# Tuning an antibody Fv against a Burkholderiales DUF4936 family protein

This site posed a problem of mixed chemistry. Its helices presented small and greasy side chains beside glutamines, an aspartate and an arginine, with proline-containing loops nearby. A binder had to cover the nonpolar surface without leaving polar groups short of partners.

The target was a DUF4936 family protein from Burkholderiales, possibly one domain of it. All structures and outcomes here were computed, so they are predictions of binding rather than measurements.

Target sequence: MKGAAPYGPVRLYVYFKLSLEQAQAWRERWRSAAQQAAATVPGVQLSLSERPEAHMTWMESYRAATPAQMADAEALMARSLMELGVERHREVFVETYRVG

Starting Fv: VH: EVQLQESGPSLVKPSQTLSLTCSVTGDSVTSDYWSWIRKFPGNKLEYMGYIDTEGDTNYHPSLKSRISITRDTSKNQHYLQLSSVTTEDTATYYCANVQGKYWGEGTLVTVSA VL: DIVLTQSPATLSVTPGDSVSLSCRASQSIDLAVHWYQQKSHESPRLLIKYSDMLISGIPSRFSGSGSGTDFTLSINSVETEDFGMYFCQQVYNGRFTFGGGTKLEIK

Structure prediction before any mutation:
Amino acid sequence: MKGAAPYGPVRLYVYFKLSLEQAQAWRERWRSAAQQAAATVPGVQLSLSERPEAHMTWMESYRAATPAQMADAEALMARSLMELGVERHREVFVETYRVG
Amino acid sequence: EVQLQESGPSLVKPSQTLSLTCSVTGDSVTSDYWSWIRKFPGNKLEYMGYIDTEGDTNYHPSLKSRISITRDTSKNQHYLQLSSVTTEDTATYYCANVQGKYWGEGTLVTVSA
Amino acid sequence: DIVLTQSPATLSVTPGDSVSLSCRASQSIDLAVHWYQQKSHESPRLLIKYSDMLISGIPSRFSGSGSGTDFTLSINSVETEDFGMYFCQQVYNGRFTFGGGTKLEIK
């Protein structure tokens, strides 16, 4: 992402498995929750990636201006998705290089 | 440990520009979102606006025509300017980070003829 | 515009009492409320973020609850150091509007 993002170098990835039926039932609810979290915590961008196999894997990708903003956004999403009942796996990376 | 300190004149005449400085220690002024809040007589708080890590600003719409928030990265400071003040702008002015964890001590500014 | 209405305006209590302070939003704001304490001649201190998340270092006698339009700050067994002003703040739409405050005072 060239020169446009006001985000720090830390990236948070949260992934979890769910059924294909759950993914269909919850996709719009996920989008609504993500839009609200991004509106509530300034400086945050969220995206969702999906990998359909025998099961669905969802991966949330978080970018934020500060670590505190990132943590707040993830906490709001975890609370919004509590009823989905999935085990969230959290992985933190530091971006050390970007082509540009 | 992050510390914030407001500074500037305590008395400003009507129609002048109020100018305040927030000095940041313990962190870089480019590493957080920094905001200005004021407390009026009668204990009413107003969120005025903030400057983000890229230097872009977000202002309360009622102040947008009169407010400017800027920064100087070499001095590790950010600034409030509020133009065309009236006695209704008399308040205690605070700088804070956007998430509300760090606050300056506040500085009283009186607008009086 | 989102308006936050805090009630009561003043709450007079004896140390040891348990109290609840109300913040009502003019529209649903999900969980997007922070709570602050401000003692006389001090800066605001953040107590609770996002309705119920207690800030590290704040005593556990403070707690928050609510979602949508009705939010509550609770203090279990008020201590003399707790007297002062309490403000809610909406963080829903980037305006960061504060409520009018509740004064907690000794009876």

Numbering runs sequentially along each chain, not by an antibody scheme.

In the starting model, light-chain Tyr50 lay against target Thr40, Asp72 and Leu76. Light-chain Lys49 and Asp52 formed salt bridges with target Asp72 and Arg79, respectively. Heavy-chain Tyr33 covered target Pro42 and Ala65, while heavy-chain Gln99 reached target Ala68, Gln69 and Asp72. This Fv was the first working design.

## Step 1: light-chain Ala32Gly and Asn93Lys

Light-chain Ala32Gly with Asn93Lys outperformed the starting Fv in silico and became the working design. In CDR-L3, Asn93 had made no steady contact, whereas Lys93 rested on target Ala39 and formed a backbone-to-backbone hydrogen bond with it. CDR-L1 position 32 only grazed target Thr40, before and after. Heavy-chain Tyr33 also gained target Gln69, and light-chain Tyr50 gained target Val41. The Fv may have seated better, though neither change could be credited alone.

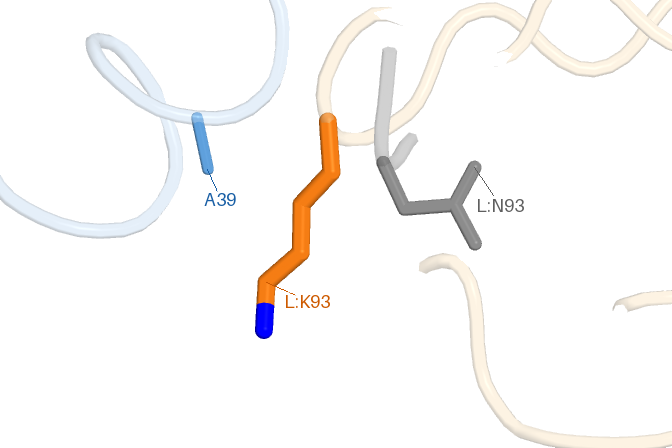
Light-chain Asn93Lys beside target Ala39, with the old side chain gray, the new one orange and the target blue. The close-ups each come from a single predicted structure, whose polar contacts are dashed; the text goes by what most predictions agree on, which may be fewer bonds.

## Step 2: heavy-chain Tyr33Gly

Heavy-chain Tyr33Gly underperformed badly in silico and was dropped. The CDR-H1 tyrosine had spanned target Pro42, Ala65 and Gln69, and without it no reliable pose emerged. Aromatic rings sit well against proline and small nonpolar groups, so glycine probably left that patch uncovered.

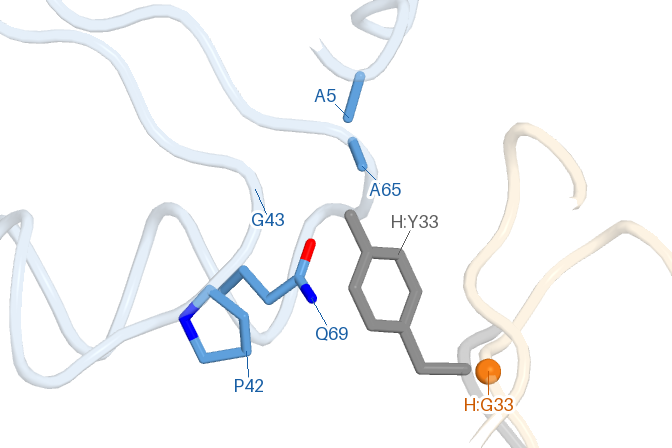
Heavy-chain Tyr33Gly laid onto the earlier pose, near target Pro42, Ala65 and Gln69.

## Step 3: heavy-chain Val98Leu and light-chain Tyr50Thr

With heavy-chain Val98Leu and light-chain Tyr50Thr, the Fv underperformed by a wide margin in silico, and the pair was discarded. The complex could not be modelled with confidence. Val98, in CDR-H3, had only brushed target Pro42. Tyr50, in CDR-L2, had contacted target Thr40, Val41 and Leu76 and hydrogen-bonded to Asp72 and, through backbone, Arg79. Threonine keeps a hydroxyl but seemed too short to span that surface.

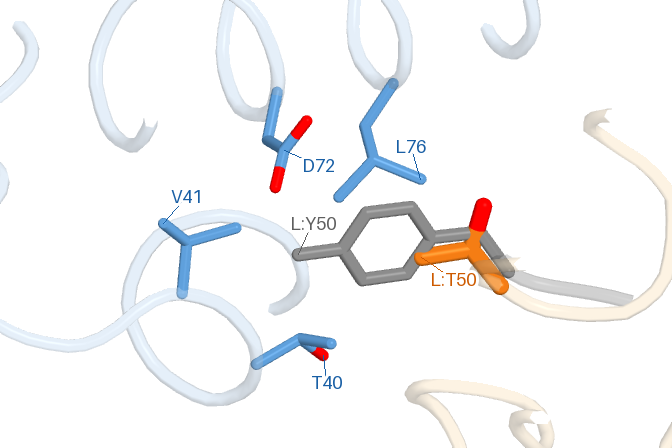
Light-chain Tyr50Thr laid onto the earlier pose, with target Thr40, Val41, Asp72 and Leu76.

## Step 4: heavy-chain Val98Leu and light-chain Gly94Asn

Pairing heavy-chain Val98Leu with light-chain Gly94Asn outperformed the working design in silico, and both were carried forward. Leu98 skimmed target Pro42 as valine had. Asn94, in CDR-L3, kept a faint contact with target Ala39 and added one with Pro42. Such marginal contacts did not explain the gain. Leucine was tolerated here, however, which pointed to Tyr50Thr as the likely trouble in step 3.

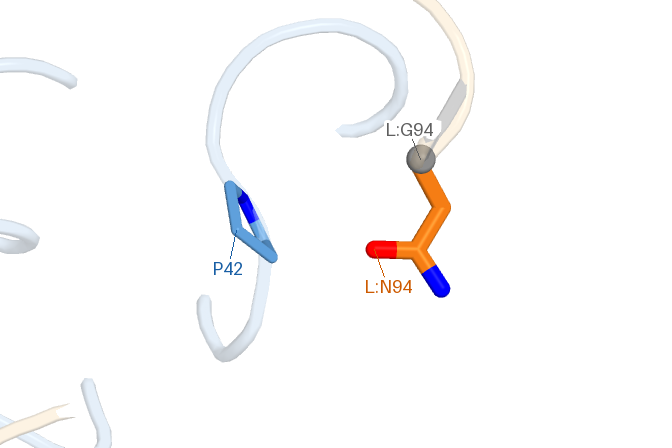
Light-chain Gly94Asn beside target Pro42.

## Step 5: heavy-chain Glu54Arg and light-chain Tyr50Trp

Heavy-chain Glu54Arg plus light-chain Tyr50Trp underperformed severely in silico and was set aside. No dependable pose remained. Glu54, in CDR-H2, had lain at the rim near target Pro6, and arginine reversed its charge. Tryptophan kept position 50 aromatic, but was bulkier and lacked the hydroxyl suited to target Asp72. Either change could have been responsible.

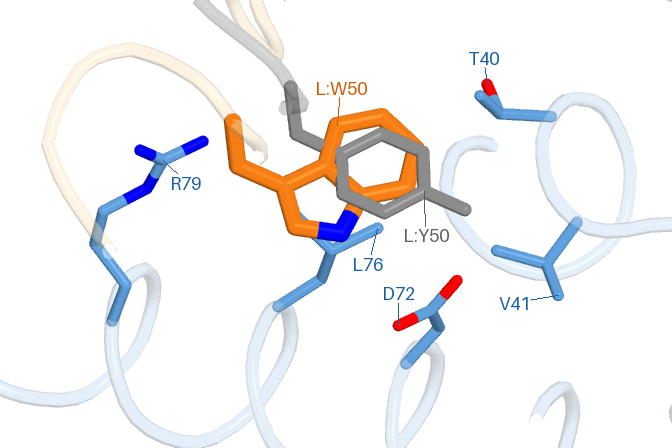
Light-chain Tyr50Trp among target Thr40, Val41, Asp72, Leu76 and Arg79.

## Step 6: heavy-chain Tyr33Phe and light-chain Tyr50Leu

The variant with heavy-chain Tyr33Phe and light-chain Tyr50Leu also underperformed heavily in silico and was not kept. Its placement on the target was uncertain. Phenylalanine preserved the ring that had covered target Pro42 but removed the hydroxyl. Leucine could suit target Leu76, yet offered Asp72 no side-chain hydrogen bond. Purely nonpolar replacements may have matched these partly polar patches poorly.

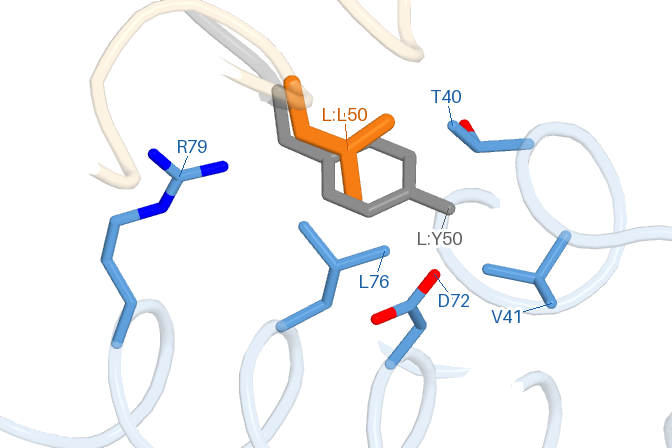
Light-chain Tyr50Leu laid onto the earlier pose, with target Thr40, Asp72, Leu76 and Arg79.

## Step 7: heavy-chain Glu54Phe

On its own, heavy-chain Glu54Phe greatly underperformed in silico, so glutamate stayed. Phenylalanine settled against target Pro6, which glutamate had hardly reached, so the contacts did not account for the loss. A long acidic side chain may suit this rim, perhaps because target Lys2 lay nearby. The result also meant that step 5 could not be blamed on tryptophan alone.

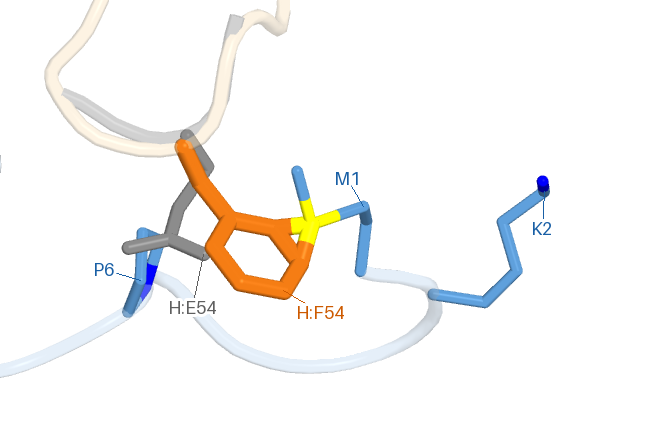
Heavy-chain Glu54Phe near target Met1, Lys2 and Pro6.

## Step 8: heavy-chain Asp32Lys and Glu54Asp

Heavy-chain Asp32Lys with Glu54Asp was rejected after underperforming sharply in silico. No convincing pose was found, although Asp32 in CDR-H1 had only grazed target Thr66, and Glu54 only target Pro6. Reversing one charge or shortening the other acid might have disturbed loop shape or electrostatics, but the contacts gave no clear cause.

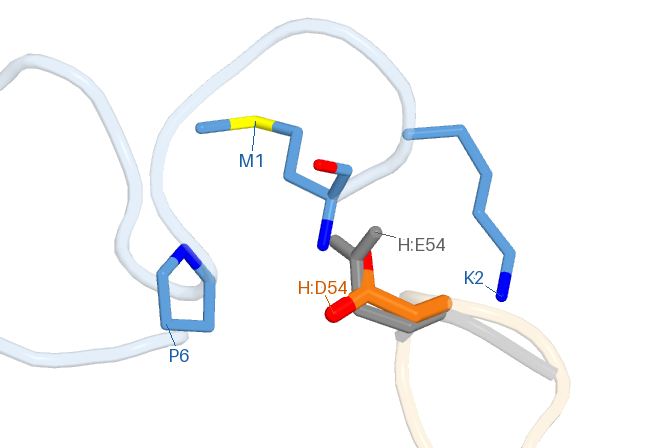
Heavy-chain Glu54Asp laid onto the earlier pose, near target Met1, Lys2 and Pro6.

## Step 9: heavy-chain Leu98Met and light-chain Tyr92Asp

Combining heavy-chain Leu98Met and light-chain Tyr92Asp underperformed by a large margin in silico, and neither was retained. Methionine made fuller contact with target Pro42. In CDR-L3, however, Tyr92 had hydrogen-bonded to target Gln36 and covered Ala39 and Thr40, whereas aspartate merely brushed Thr40. Light-chain Tyr50 lost target Thr40 and Val41, and light-chain Leu31 left target Arg79 for Gln36, Thr40 and Leu76. Losing the ring plausibly unsettled the light chain's fit.

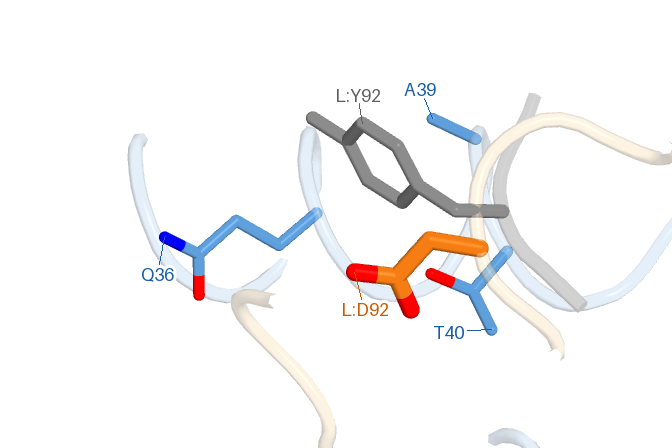
Light-chain Tyr92Asp beside target Gln36, Ala39 and Thr40.

## Step 10: heavy-chain Tyr33Val and light-chain Val91Ile

Heavy-chain Tyr33Val and light-chain Val91Ile together underperformed badly in silico, leaving the working design unchanged. Ile91, in CDR-L3, firmed up a weak contact with target Thr40. Val33 lost target Pro42 and only skimmed Ala65, Thr66 and Gln69. Neighbors picked up Pro42 and Ala65, but heavy-chain Gln99 lost its hydrogen bond to the backbone of target Ala68. Scattered new contacts apparently could not replace the tyrosine.

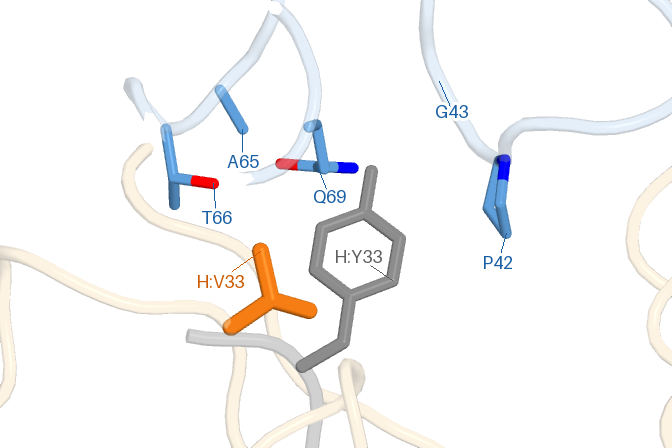
Heavy-chain Tyr33Val near target Pro42, Ala65, Thr66 and Gln69.

## Step 11: heavy-chain Tyr33Asn and light-chain Lys93His

In silico, heavy-chain Tyr33Asn with light-chain Lys93His underperformed severely, and it went no further. His93 preserved both the contact and the backbone hydrogen bond with target Ala39. Asn33 kept only a trace of contact with target Gln69, and the heavy-chain Gln99 bond to target Ala68 vanished again. Position 33 was the likelier cause, suggesting that polarity was no substitute for tyrosine's reach.

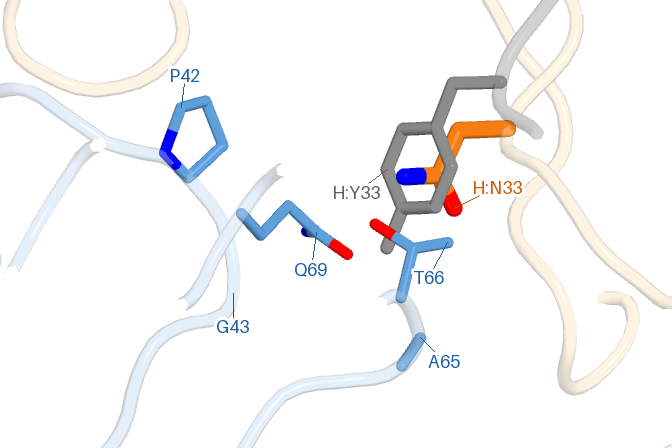
Heavy-chain Tyr33Asn near target Pro42, Ala65 and Gln69.

## Step 12: heavy-chain Leu98Phe

Heavy-chain Leu98Phe underperformed in silico, and leucine was retained. The ring pressed on target Pro42, which leucine had only grazed. That added contact did not explain the decline, though a rigid aromatic may have crowded the base of CDR-H3.

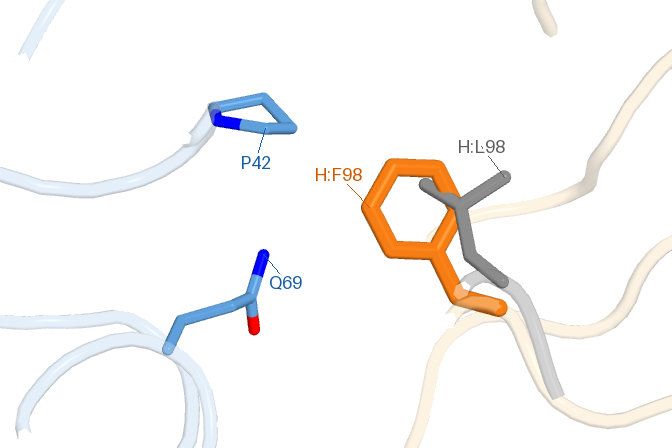
Heavy-chain Leu98Phe near target Pro42 and Gln69.

## Step 13: light-chain Asp30Gly

Light-chain Asp30Gly outperformed the working design in silico and replaced it. The CDR-L1 aspartate had rested on target Gln36, which glycine scarcely reached. Neighboring Leu31 gained target Leu76, while heavy-chain Tyr33 lost target Pro42 and light-chain Lys93 lost its packing on target Ala39. Removing a charge from the interface, or freeing the loop so the leucines could meet, may have outweighed those losses.

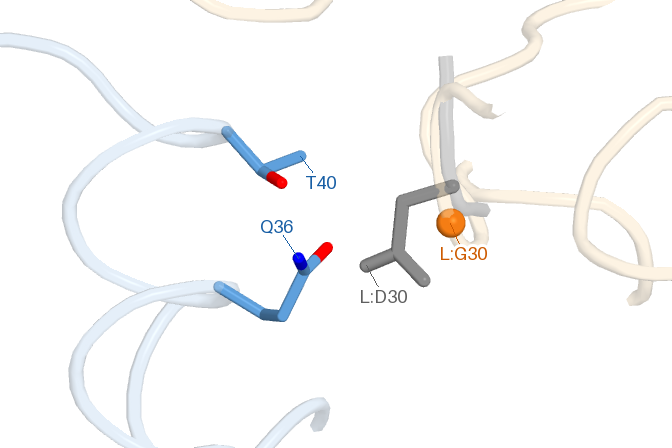
Light-chain Asp30Gly near target Gln36 and Thr40.

## Step 14: heavy-chain Gln99Ser and light-chain Gly32Ala

Heavy-chain Gln99Ser with light-chain Gly32Ala performed about level with the working design in silico and was not adopted. Serine gave up glutamine's contact with target Ala68 and its hydrogen bond to Asp72. The restored alanine sat against target Thr40, and light-chain Lys93 regained its packing on target Ala39. Gains and losses may have cancelled, or both positions may have mattered little.

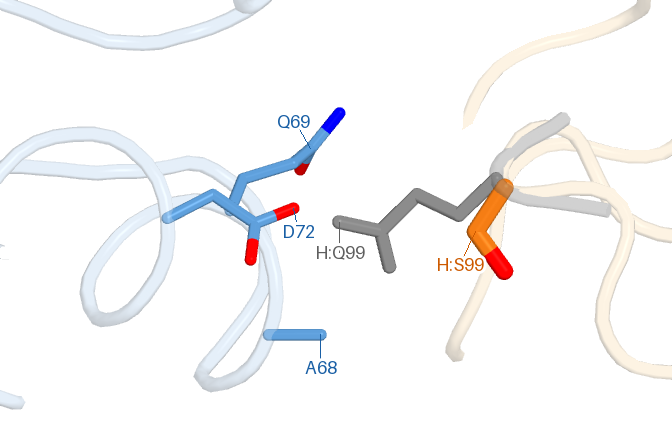
Heavy-chain Gln99Ser near target Ala68, Gln69 and Asp72.

## Step 15: light-chain Val91Phe

With light-chain Val91Phe, the Fv underperformed in silico, so valine remained. Valine had lightly touched target Thr40, whereas phenylalanine reached Pro42, which heavy-chain Tyr33 also regained. As in step 12, more contact with this proline brought no predicted benefit. The ring may have been awkward to accommodate.

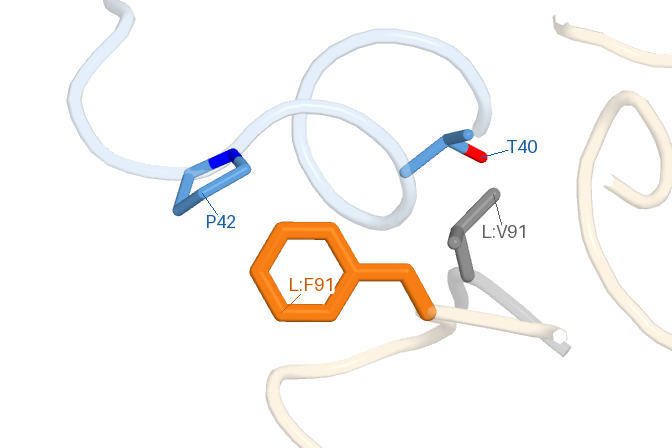
Light-chain Val91Phe near target Thr40 and Pro42.

## Step 16: light-chain Val91Glu and Asn94Ile

Light-chain Val91Glu plus Asn94Ile underperformed drastically in silico and was discarded. The model could not place the Fv reliably. Both original residues had made only glancing contacts, Val91 with target Thr40 and Asn94 with target Ala39 and Pro42. Glutamate may have buried an unpaired charge, or isoleucine may have distorted CDR-L3.

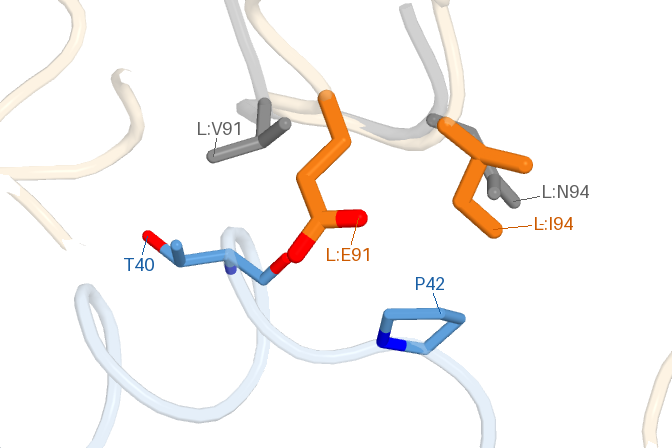
Light-chain Val91Glu and Asn94Ile near target Thr40 and Pro42.

## The final design

The best design came from step 13. It carried heavy-chain Val98Leu and light-chain Asp30Gly, Ala32Gly, Asn93Lys and Gly94Asn. It far outperformed the starting Fv in silico, with a confidently predicted interface.

Final Fv: VH: EVQLQESGPSLVKPSQTLSLTCSVTGDSVTSDYWSWIRKFPGNKLEYMGYIDTEGDTNYHPSLKSRISITRDTSKNQHYLQLSSVTTEDTATYYCANLQGKYWGEGTLVTVSA VL: DIVLTQSPATLSVTPGDSVSLSCRASQSIGLGVHWYQQKSHESPRLLIKYSDMLISGIPSRFSGSGSGTDFTLSINSVETEDFGMYFCQQVYKNRFTFGGGTKLEIK

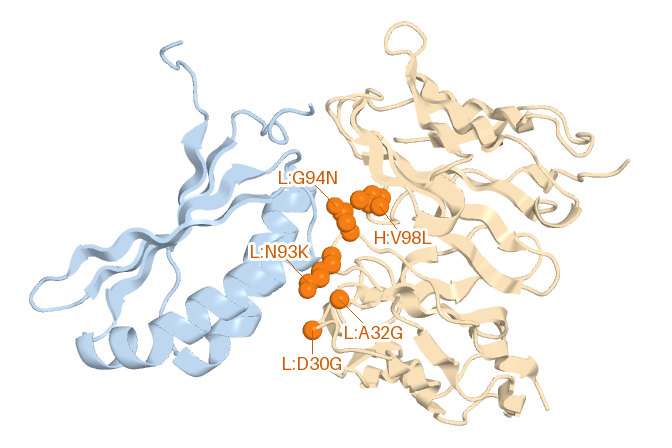
The final complex, with the target pale blue, the binder pale orange and the side chains that differ from the start as orange spheres.

## What this target wanted from a binder

The predictions favored tyrosines, with both ring and hydroxyl, at the main contacts. Heavy-chain Tyr33 covered target Ala65 and Gln69. Light-chain Tyr50 spanned target Thr40, Val41, Asp72 and Leu76, and light-chain Tyr92 met target Gln36 and Ala39. Every variant replacing one fared far worse, although only Tyr33Gly was tested alone.

Around them, the favored design kept light-chain Lys49 and Asp52 paired with target Asp72 and Arg79. Nonpolar light-chain Leu31 and Met53 lay over target Leu76, and the backbone of light-chain residue 93 bonded to target Ala39. The predictions also preferred glycine to aspartate at light-chain 30, and glutamate at heavy-chain 54.

They argued against phenylalanine at heavy-chain 54, heavy-chain 98 and light-chain 91. Each added contact with a target proline yet weakened predicted binding, and at the latter two positions modest aliphatic side chains were favored.